User: The target is a YgjP-like metallopeptidase domain-containing protein from the Patescibacteria group, possibly just one domain of it: MDSNPYAPQGLARFRHRAKHLVLSRLAHYNALYGFRWERVSIRDQRTRWGSCSSTGTLSFNWRIAVIPAELADYVIVHELCHLKHLDHSSDFWAMVERAIPHHRACRRALRQIDRLIASRV

The starting binder is a nanobody, numbered sequentially along its chain: EVQLVESGGGLVQAGGSLGLSCSASGLKIANNWMGWYRQAPGKQREFVARITTDGTTFYADTVKGRFTISRDNAKNTVYLQMNSLKPEDTAVYYCSSWQFYNKDYWGQGTLVTVSS

Predicted complex (target, then binder):
Amino acid sequence: MDSNPYAPQGLARFRHRAKHLVLSRLAHYNALYGFRWERVSIRDQRTRWGSCSSTGTLSFNWRIAVIPAELADYVIVHELCHLKHLDHSSDFWAMVERAIPHHRACRRALRQIDRLIASRV
Amino acid sequence: EVQLVESGGGLVQAGGSLGLSCSASGLKIANNWMGWYRQAPGKQREFVARITTDGTTFYADTVKGRFTISRDNAKNTVYLQMNSLKPEDTAVYYCSSWQFYNKDYWGQGTLVTVSS
């Protein structure tokens, strides 16, 4: 029995919940932006919460299903905005800010969680 | 055994102010993310405010600028200062704790009624 929350078991346990959450919140926020994505993928990435490929695949860490909802929303909006801007320019952050004005606080809080995940190796 | 006990609820006129307290036992608030949620009759519980262990704060858009979350680690107590209250702020307010690998804890709630 594997009790390590960083093991692939977490992905298996939370995949459907994470995907349902992400699809629901993407639809909600995309009312503001009107973007299109090709695919949503749920992954076990220890070093990032999400990513957006140049081909329109949005990827999210399964742990998005277990963090506070306001942080999950920030991650989702962050990757949604990468459909327009693949960099972290001022234009990118202005776009994120339209939905998540407090995004700097979200980033700071996620770094705290990142440290907790890293310390459980 | 963890207990979160809210106090300070009551009746207040619109435009008024009210301070809520959440006294914790069985956990140290210094080591937990603490928060406030509220639930109006017939509605889903909604997020109000949160303070992380390093003091970072979050607010729902509906309360930003009017409410302030704070804490006193020595008293193991979390506060919610509510200013410029509106009738739509009427709800039962719940204190909560969150830690990544632990279950959430909830208080019993305290009723806040804002009259017009």
């Amino acid at each position: 029995m594997d009790s390590n929350p960083y093991a692939p078991q977490g992905l298996a346990r939370f995949r459907h919940r994470a995907k349902h959450l992400v699809l629901s919140r993407l639809a909600h926020y995309n009312a503001l932006y009107g973007f299109r994505w090709e695919r949503v993928s749920i992954r076990d990435q220890r070093t990032r919460w999400g990513s957006c490929s140049s081909t329109g695949t949005l990827s999210f860490n399964w742990r998005i299903a277990v963090i506070p909802a306001e942080l999950a929303d920030y991650v989702i909006v962050h990757e949604l905005c990468h459909l327009k801007h693949l960099d972290h320019s001022s234009d990118f952050w202005a776009m994120v800010e339209r939905a998540i004005p407090h995004h700097r606080a979200c980033r700071r809080a996620l770094r705290q969680i990142d440290r907790l995940i890293a310390s459980r190796v | 055994e963890v207990q979160l006990v809210e106090s300070g609820g009551g009746l207040v006129q619109a435009g008024g102010s009210l301070g809520l307290s959440c006294s914790a036992s069985g956990l140290k608030i210094a080591n937990n993310w603490m928060g406030w949620y509220r639930q109006a009759p017939g509605k889903q519980r909604e997020f109000v405010a949160r303070i992380t262990t390093d003091g970072t704060t979050f607010y729902a858009d509906t309360v930003k600028g009017r409410f302030t979350i704070s804490r006193d680690n020595a008293k193991n107590t979390v506060y919610l200062q509510m200013n410029s209250l509106k009738p739509e702020d009427t709800a039962v307010y719940y204190c909560s704790s969150w830690q990544f690998y632990n279950k959430d804890y909830w208080g019993q709630g305290t009723l806040v009624t804002v009259s017009s």

Which site are we discussing?

Reply: It includes the target's stretch from Val66 to Leu71, the loop residues Pro101 and His102, and a helical face from Ala105 to Ile117. The starting nanobody has no reliable modelled position on the target. Every structure and outcome here is computed, and none is measured.

User: My colleague thinks R50S with F58G, both in the binder's CDR2 loop, weakens binding. Is that true?

Reply: Yes, predicted binding is weaker. The mutations remove a long, positive side chain and an aromatic ring. Neither design docks convincingly, so contacts cannot explain the decline.

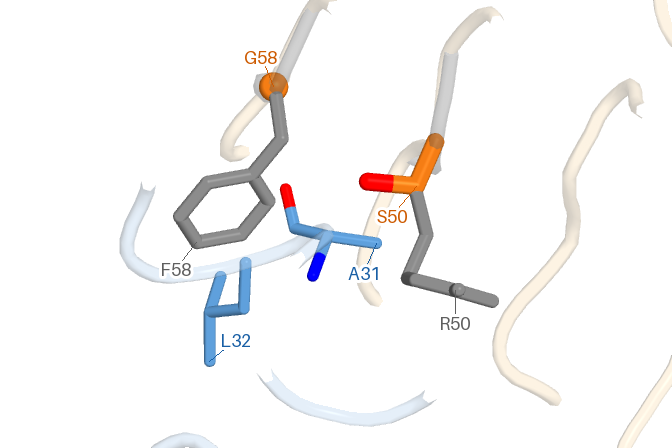
F58G and R50S near target Ala31 and Leu32, with the old binder laid onto the new pose, old side chains gray, new ones orange and target residues blue. These views use one predicted model apiece and draw its polar contacts as dashes; the discussion ignores those that don't recur across predictions.

User: What is the verdict on W33N, in CDR1?

Reply: Detrimental, by prediction. A small amide replaces a broad ring, perhaps costing useful nonpolar surface, but there is no dependable pose to check that against.

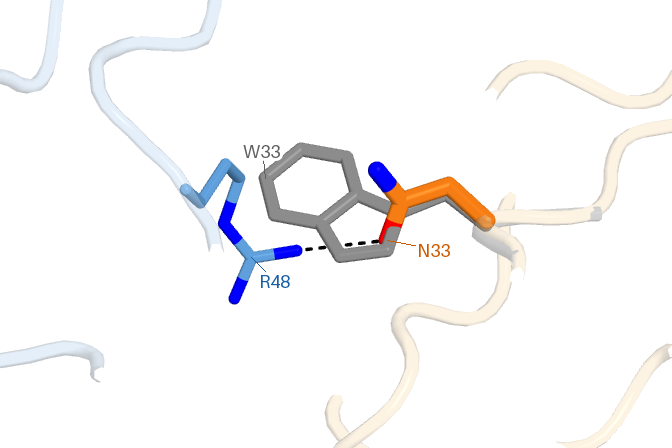
W33N near target Arg48, with the old binder laid onto the new pose.

User: With T56S and F58G in CDR2, would the binder hold the target more firmly?

Reply: No, less firmly in the prediction. Both side chains shrink and the placement stays uncertain. Both steps containing Gly58 have fared worse, though neither tests it alone.

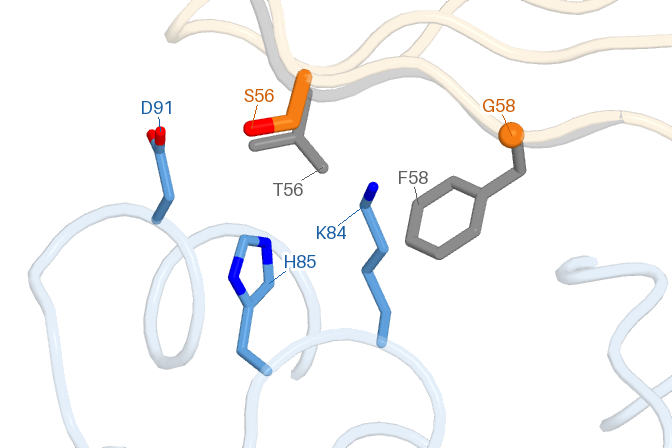
F58G and T56S near target Lys84, His85 and Asp91, with the old binder laid onto the new pose.

User: Is my colleague right that R50K, together with Y101W in CDR3, binds more poorly than the start?

Reply: Yes, according to the model. The pair preserves a positive charge at one position and an aromatic ring at the other, but yields no trustworthy interface to interpret.

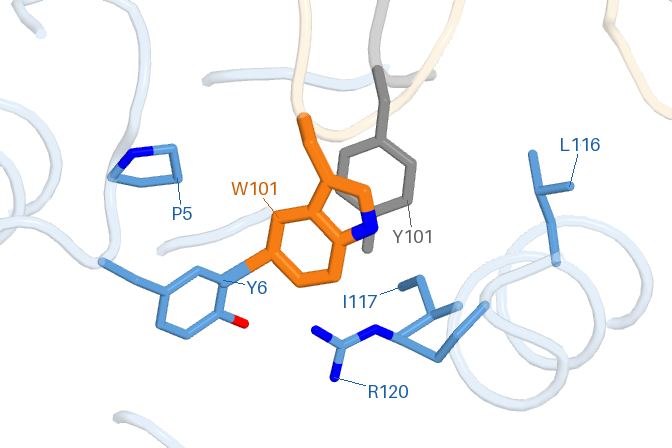
Y101W with target Pro5, Tyr6, Leu116, Ile117 and Arg120.

User: And the verdict on W98V with Y101Q?

Reply: The computed effect is unfavorable. CDR3 loses two aromatic rings at once, and without a settled pose I cannot separate their effects.

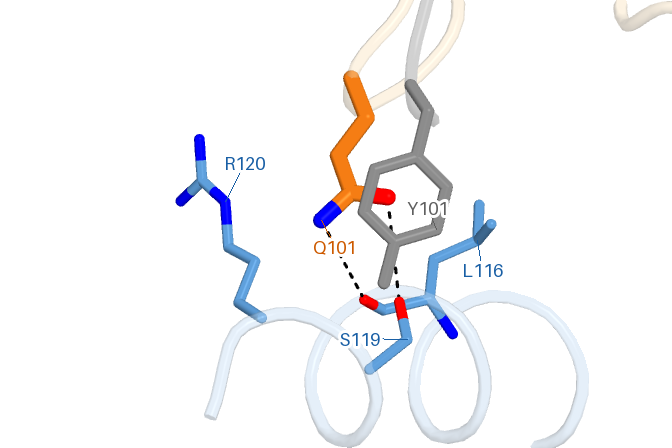
Y101Q near target Leu116, Ser119 and Arg120, with the old binder laid onto the new pose.

User: Would T56K give a firmer hold?

Reply: No, a looser one is expected. It adds a flexible, positive side chain to CDR2, but the docking remains too uncertain to supply a reason. The start is still the best design so far.

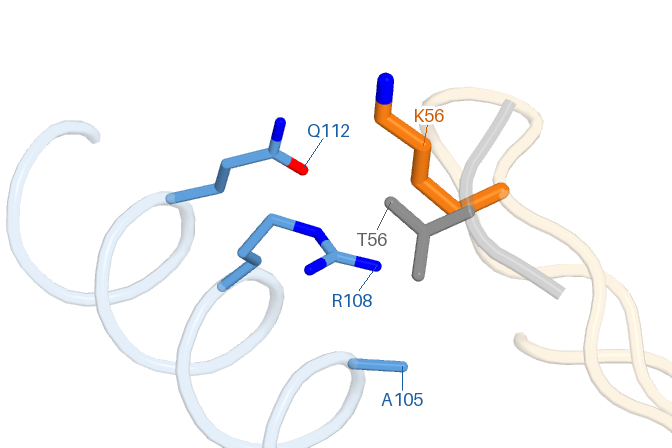
T56K with target Ala105, Arg108 and Gln112.

User: My colleague expects F58I with Y101R to bind more poorly. Do you agree?

Reply: No, it is predicted to bind far more strongly, and both mutations are carried forward. The binder now has a well-defined pose. Its Ile58 nestles against target His102, Ala105 and Cys106, where a branched hydrocarbon may fit better than a flat ring. Its Arg101 rests on target Tyr6, although it also comes near the like charge of target Arg120. This step alone cannot divide the credit.

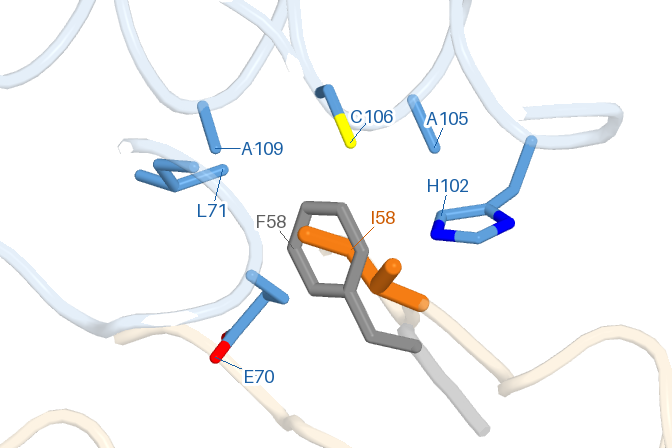
F58I with target Glu70, Leu71, His102, Ala105, Cys106 and Ala109.

User: How about W98G with R101W?

Reply: Strongly detrimental in the model, with no reliable pose left. The binder's Trp98 hydrogen-bonds to the backbone of target Val66 and lies against Ile67, Pro68 and Ile113. Glycine has no side chain to do either job. That is a plausible cause, but the binder's Arg101 is replaced on target Tyr6 at the same time.

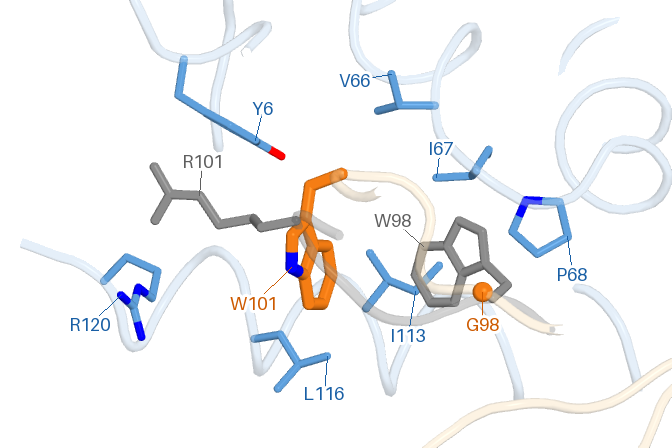
R101W and W98G laid onto the earlier design's pose, with target Tyr6, Val66, Ile67, Pro68, Ile113 and Arg120.

User: Would the binder grip more tightly with R50F?

Reply: No, its predicted grip is much weaker, and the placement becomes uncertain. The binder's Arg50 leans on target Pro68 and forms a salt bridge with Glu70. Phenylalanine offers nonpolar surface but no charge, so it would probably leave that acid short of a partner.

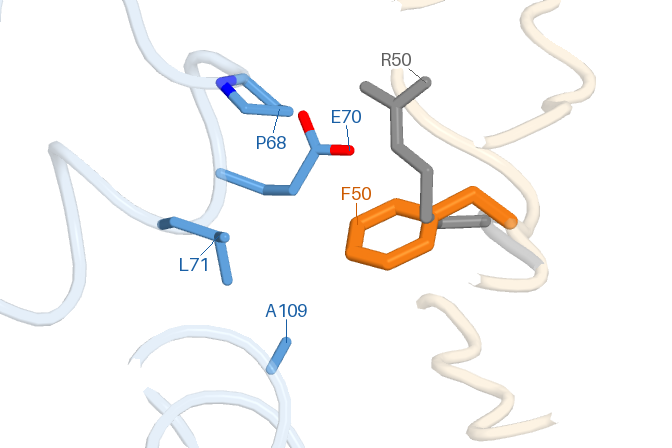
R50F with target Pro68, Glu70, Leu71 and Ala109.

User: Does T56S alone bind more poorly than the best design so far, as my colleague suspects?

Reply: No, computed binding improves, and Ser56 is kept. The binder's Thr56 hydrogen-bonds to target Gln112, whereas serine only grazes it. The binder's Thr52 also loses its hydrogen bond to Gln112, while its framework Gln44 gains one to target Arg25. Dropping a methyl group may let the binder settle differently, but these contacts do not clearly explain the gain.

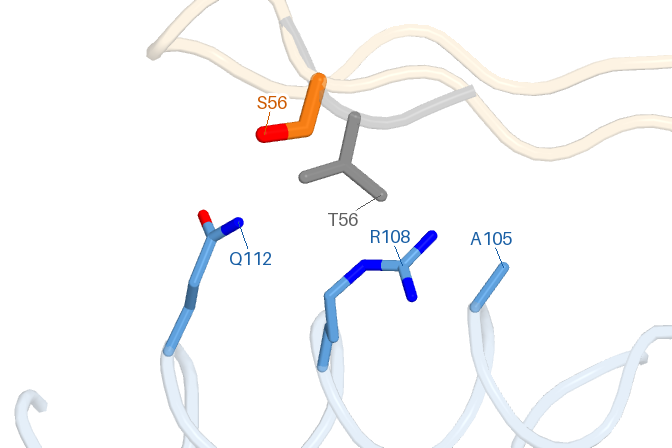
T56S with target Ala105, Arg108 and Gln112.

User: What is your verdict on W98R?

Reply: It is predicted to be very harmful, and the binder no longer docks convincingly. This time position 98 changes alone. Arginine can donate hydrogen bonds, but its flexible, charged side chain seems a poor substitute for a rigid ring on target Ile67, Pro68 and Ile113.

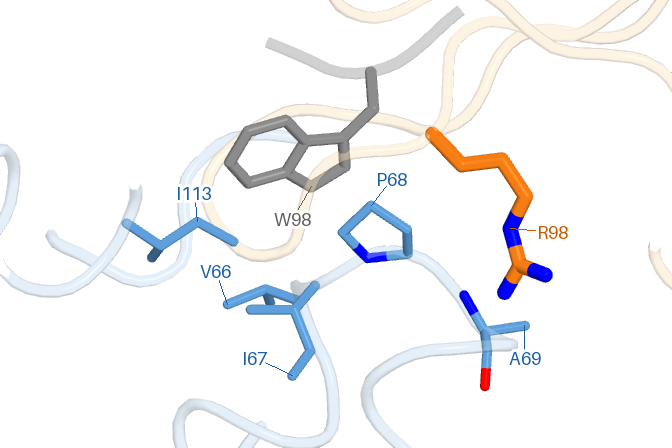
W98R laid onto the earlier design's pose, with target Val66, Ile67, Pro68, Ala69 and Ile113.

User: Would T57I with W98Y make the hold firmer?

Reply: No, the modelled hold is far weaker, with no dependable pose. The binder's Thr57 only brushes target Ala105, so I suspect the loss of Trp98, though the pair leaves that open. Tyrosine is aromatic, but its ring is smaller and its donor sits elsewhere, so it may not both cover the nonpolar patch and reach the backbone of target Val66.

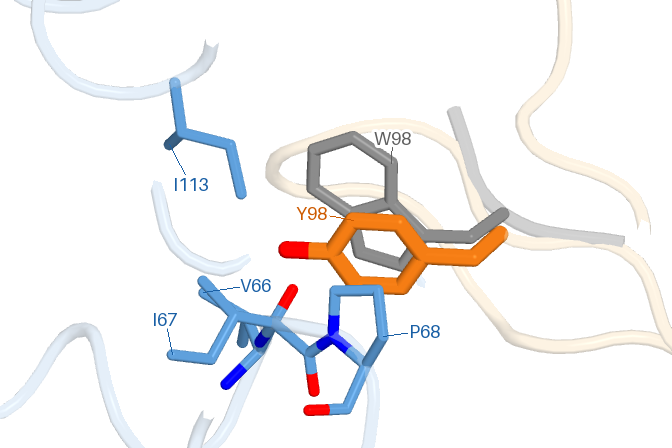
W98Y laid onto the earlier design's pose, with target Val66, Ile67, Pro68 and Ile113.

User: My colleague says that going back with R101Y weakens binding. Is that so?

Reply: Yes, the prediction agrees, so Arg101 stays. Tyrosine keeps the packing against target Tyr6 and adds a hydrogen bond to it. The binder's Trp33 also gains contact with target Leu71, and its Phe100 with target Val66. These additions do not account for a decline. Since the pose survives with the original tyrosine, Arg101 appears helpful but unnecessary for docking, which points to Ile58 as important in establishing it.

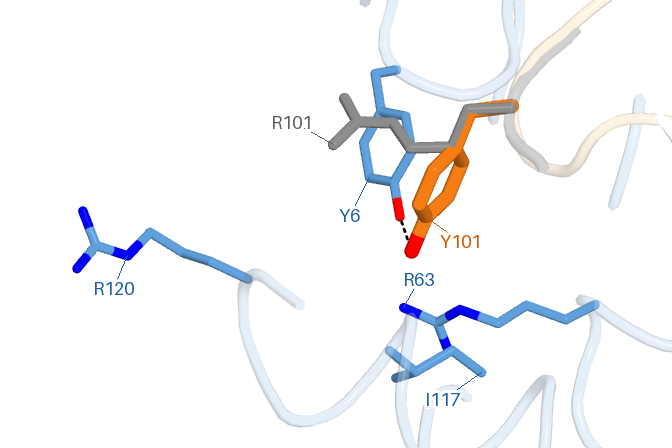
R101Y with target Tyr6, Arg63, Ile117 and Arg120.

User: What about R50S by itself?

Reply: Severely detrimental, by prediction, and the defined pose is lost. Serine is too short to replace arginine against target Pro68 and cannot form a salt bridge with Glu70. With both a bulky and a small neutral replacement faring badly, the binder probably needs reach and positive charge here.

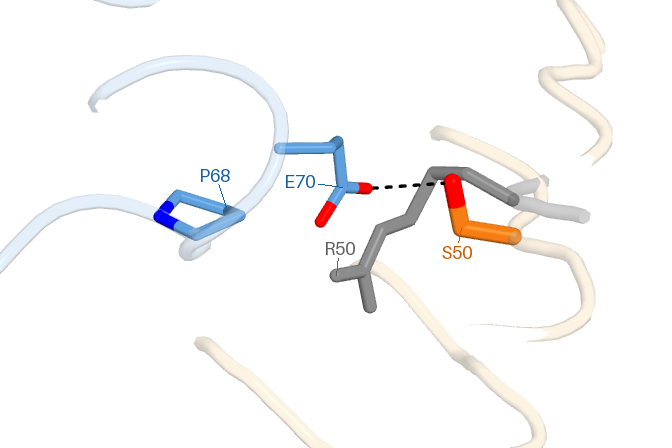
R50S with target Pro68 and Glu70.

User: With D54K and R101G, would the binder hold on better?

Reply: No, it is expected to hold far less firmly, and its position is no longer reliable. In CDR2, the binder's Asp54 lightly touches target Gln112, and lysine reverses its charge beside an arginine-rich target helix. Glycine at binder position 101 removes the side chain resting on target Tyr6. Either change could be responsible.

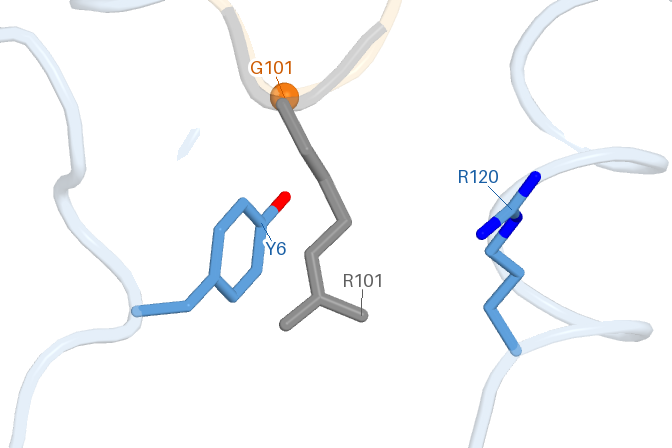
R101G laid onto the earlier design's pose, with target Tyr6 and Arg120.

User: Is my colleague correct that W33D with Y59R is a poorer binder?

Reply: Yes, much poorer in the model. The binder's Trp33 spans target Pro68, Ala109, Gln112 and Ile113, while its Tyr59, in CDR2, just skims target His102. The variant docks differently, with Asp33 forming a salt bridge to target Arg36 and Arg59 finding no lasting partner. Putting a small acid on a largely nonpolar patch is the likelier cause, although it is not tested alone.

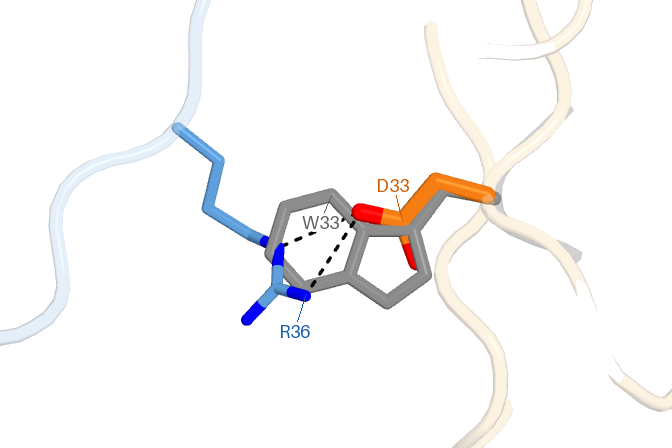
W33D with target Arg36, the old binder laid onto the new pose.

User: Verdict on T52L, in CDR2?

Reply: Beneficial, the model predicts, so it joins the best design so far. The binder's Thr52 makes only glancing contact with target Gln112, whereas leucine sits against Ala109. Alanine's small side chain leaves room on the helix surface, which a longer hydrophobic residue plausibly fills. The threonine had already lost its hydrogen bond, so there was probably little to give up.

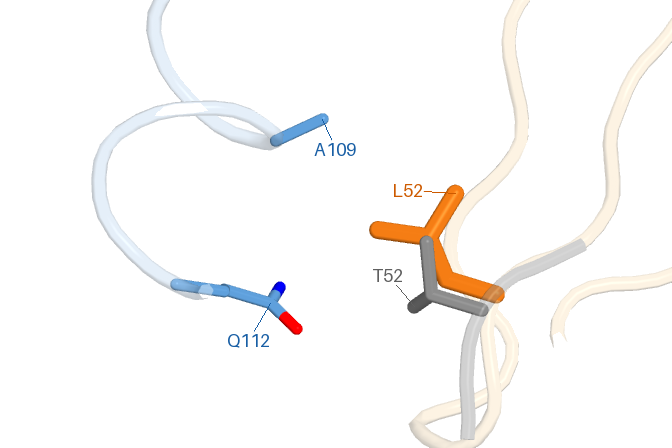
T52L with target Ala109 and Gln112.

User: Would Y59G tighten the hold?

Reply: No, predicted binding is about the same, and Tyr59 stays. Tyrosine and glycine both make only marginal contact with target His102, suggesting that this ring contributes little to the interface.

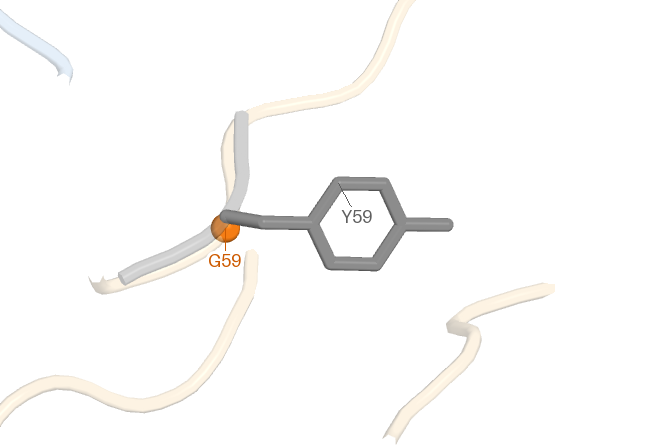
Y59G, with no target residue close enough to be drawn.

User: Which design is best overall?

Reply: The one combining T52L, T56S, F58I and Y101R. It has a confidently modelled interface and is predicted to bind far better than the start: EVQLVESGGGLVQAGGSLGLSCSASGLKIANNWMGWYRQAPGKQREFVARILTDGSTIYADTVKGRFTISRDNAKNTVYLQMNSLKPEDTAVYYCSSWQFRNKDYWGQGTLVTVSS

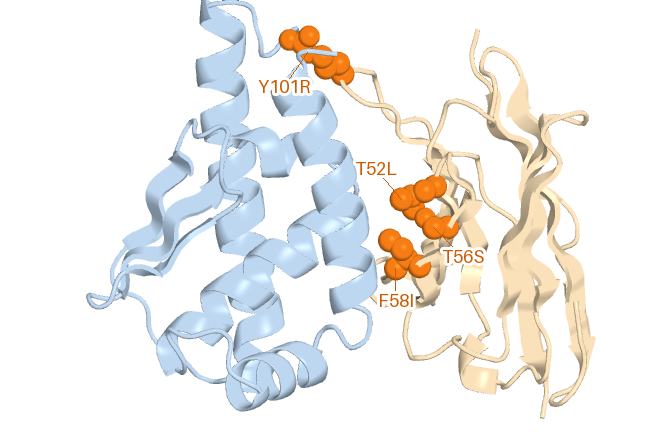
The whole final complex, with the target pale blue, the binder pale orange and the side chains that differ from the start as orange spheres.

User: So what does this target want from a binder?

Reply: The predictions favor a nonpolar core with a well-placed positive charge beside it. The binder's Trp98 and Trp33 both cover target Pro68 and Ile113, with Trp98 also bonding to the Val66 backbone. The binder's Arg50 pairs with target Glu70. Along the target's helix, they favor aliphatic side chains: binder Ile58 against Ala105 and the adjoining His102, and binder Leu52 against Ala109. They also prefer serine to threonine at binder position 56, and arginine to tyrosine at 101, for reasons the contacts leave unclear.

Other modelled contacts are not tested individually. The binder's Phe100 lies on target Leu116 and Ile117, and its Asp54 hydrogen-bonds to target Gln112. Its framework Tyr37 and Phe47 meet target Glu70, and its Gln44 bonds to target Arg25.

The predictions argue against replacing either tryptophan, most clearly Trp98, and against a neutral residue at binder position 50, while position 59 tolerates losing its ring. They also caution against judging by hydrogen bonds alone, since R101Y adds one and fares worse, while T56S gives up its own and fares better.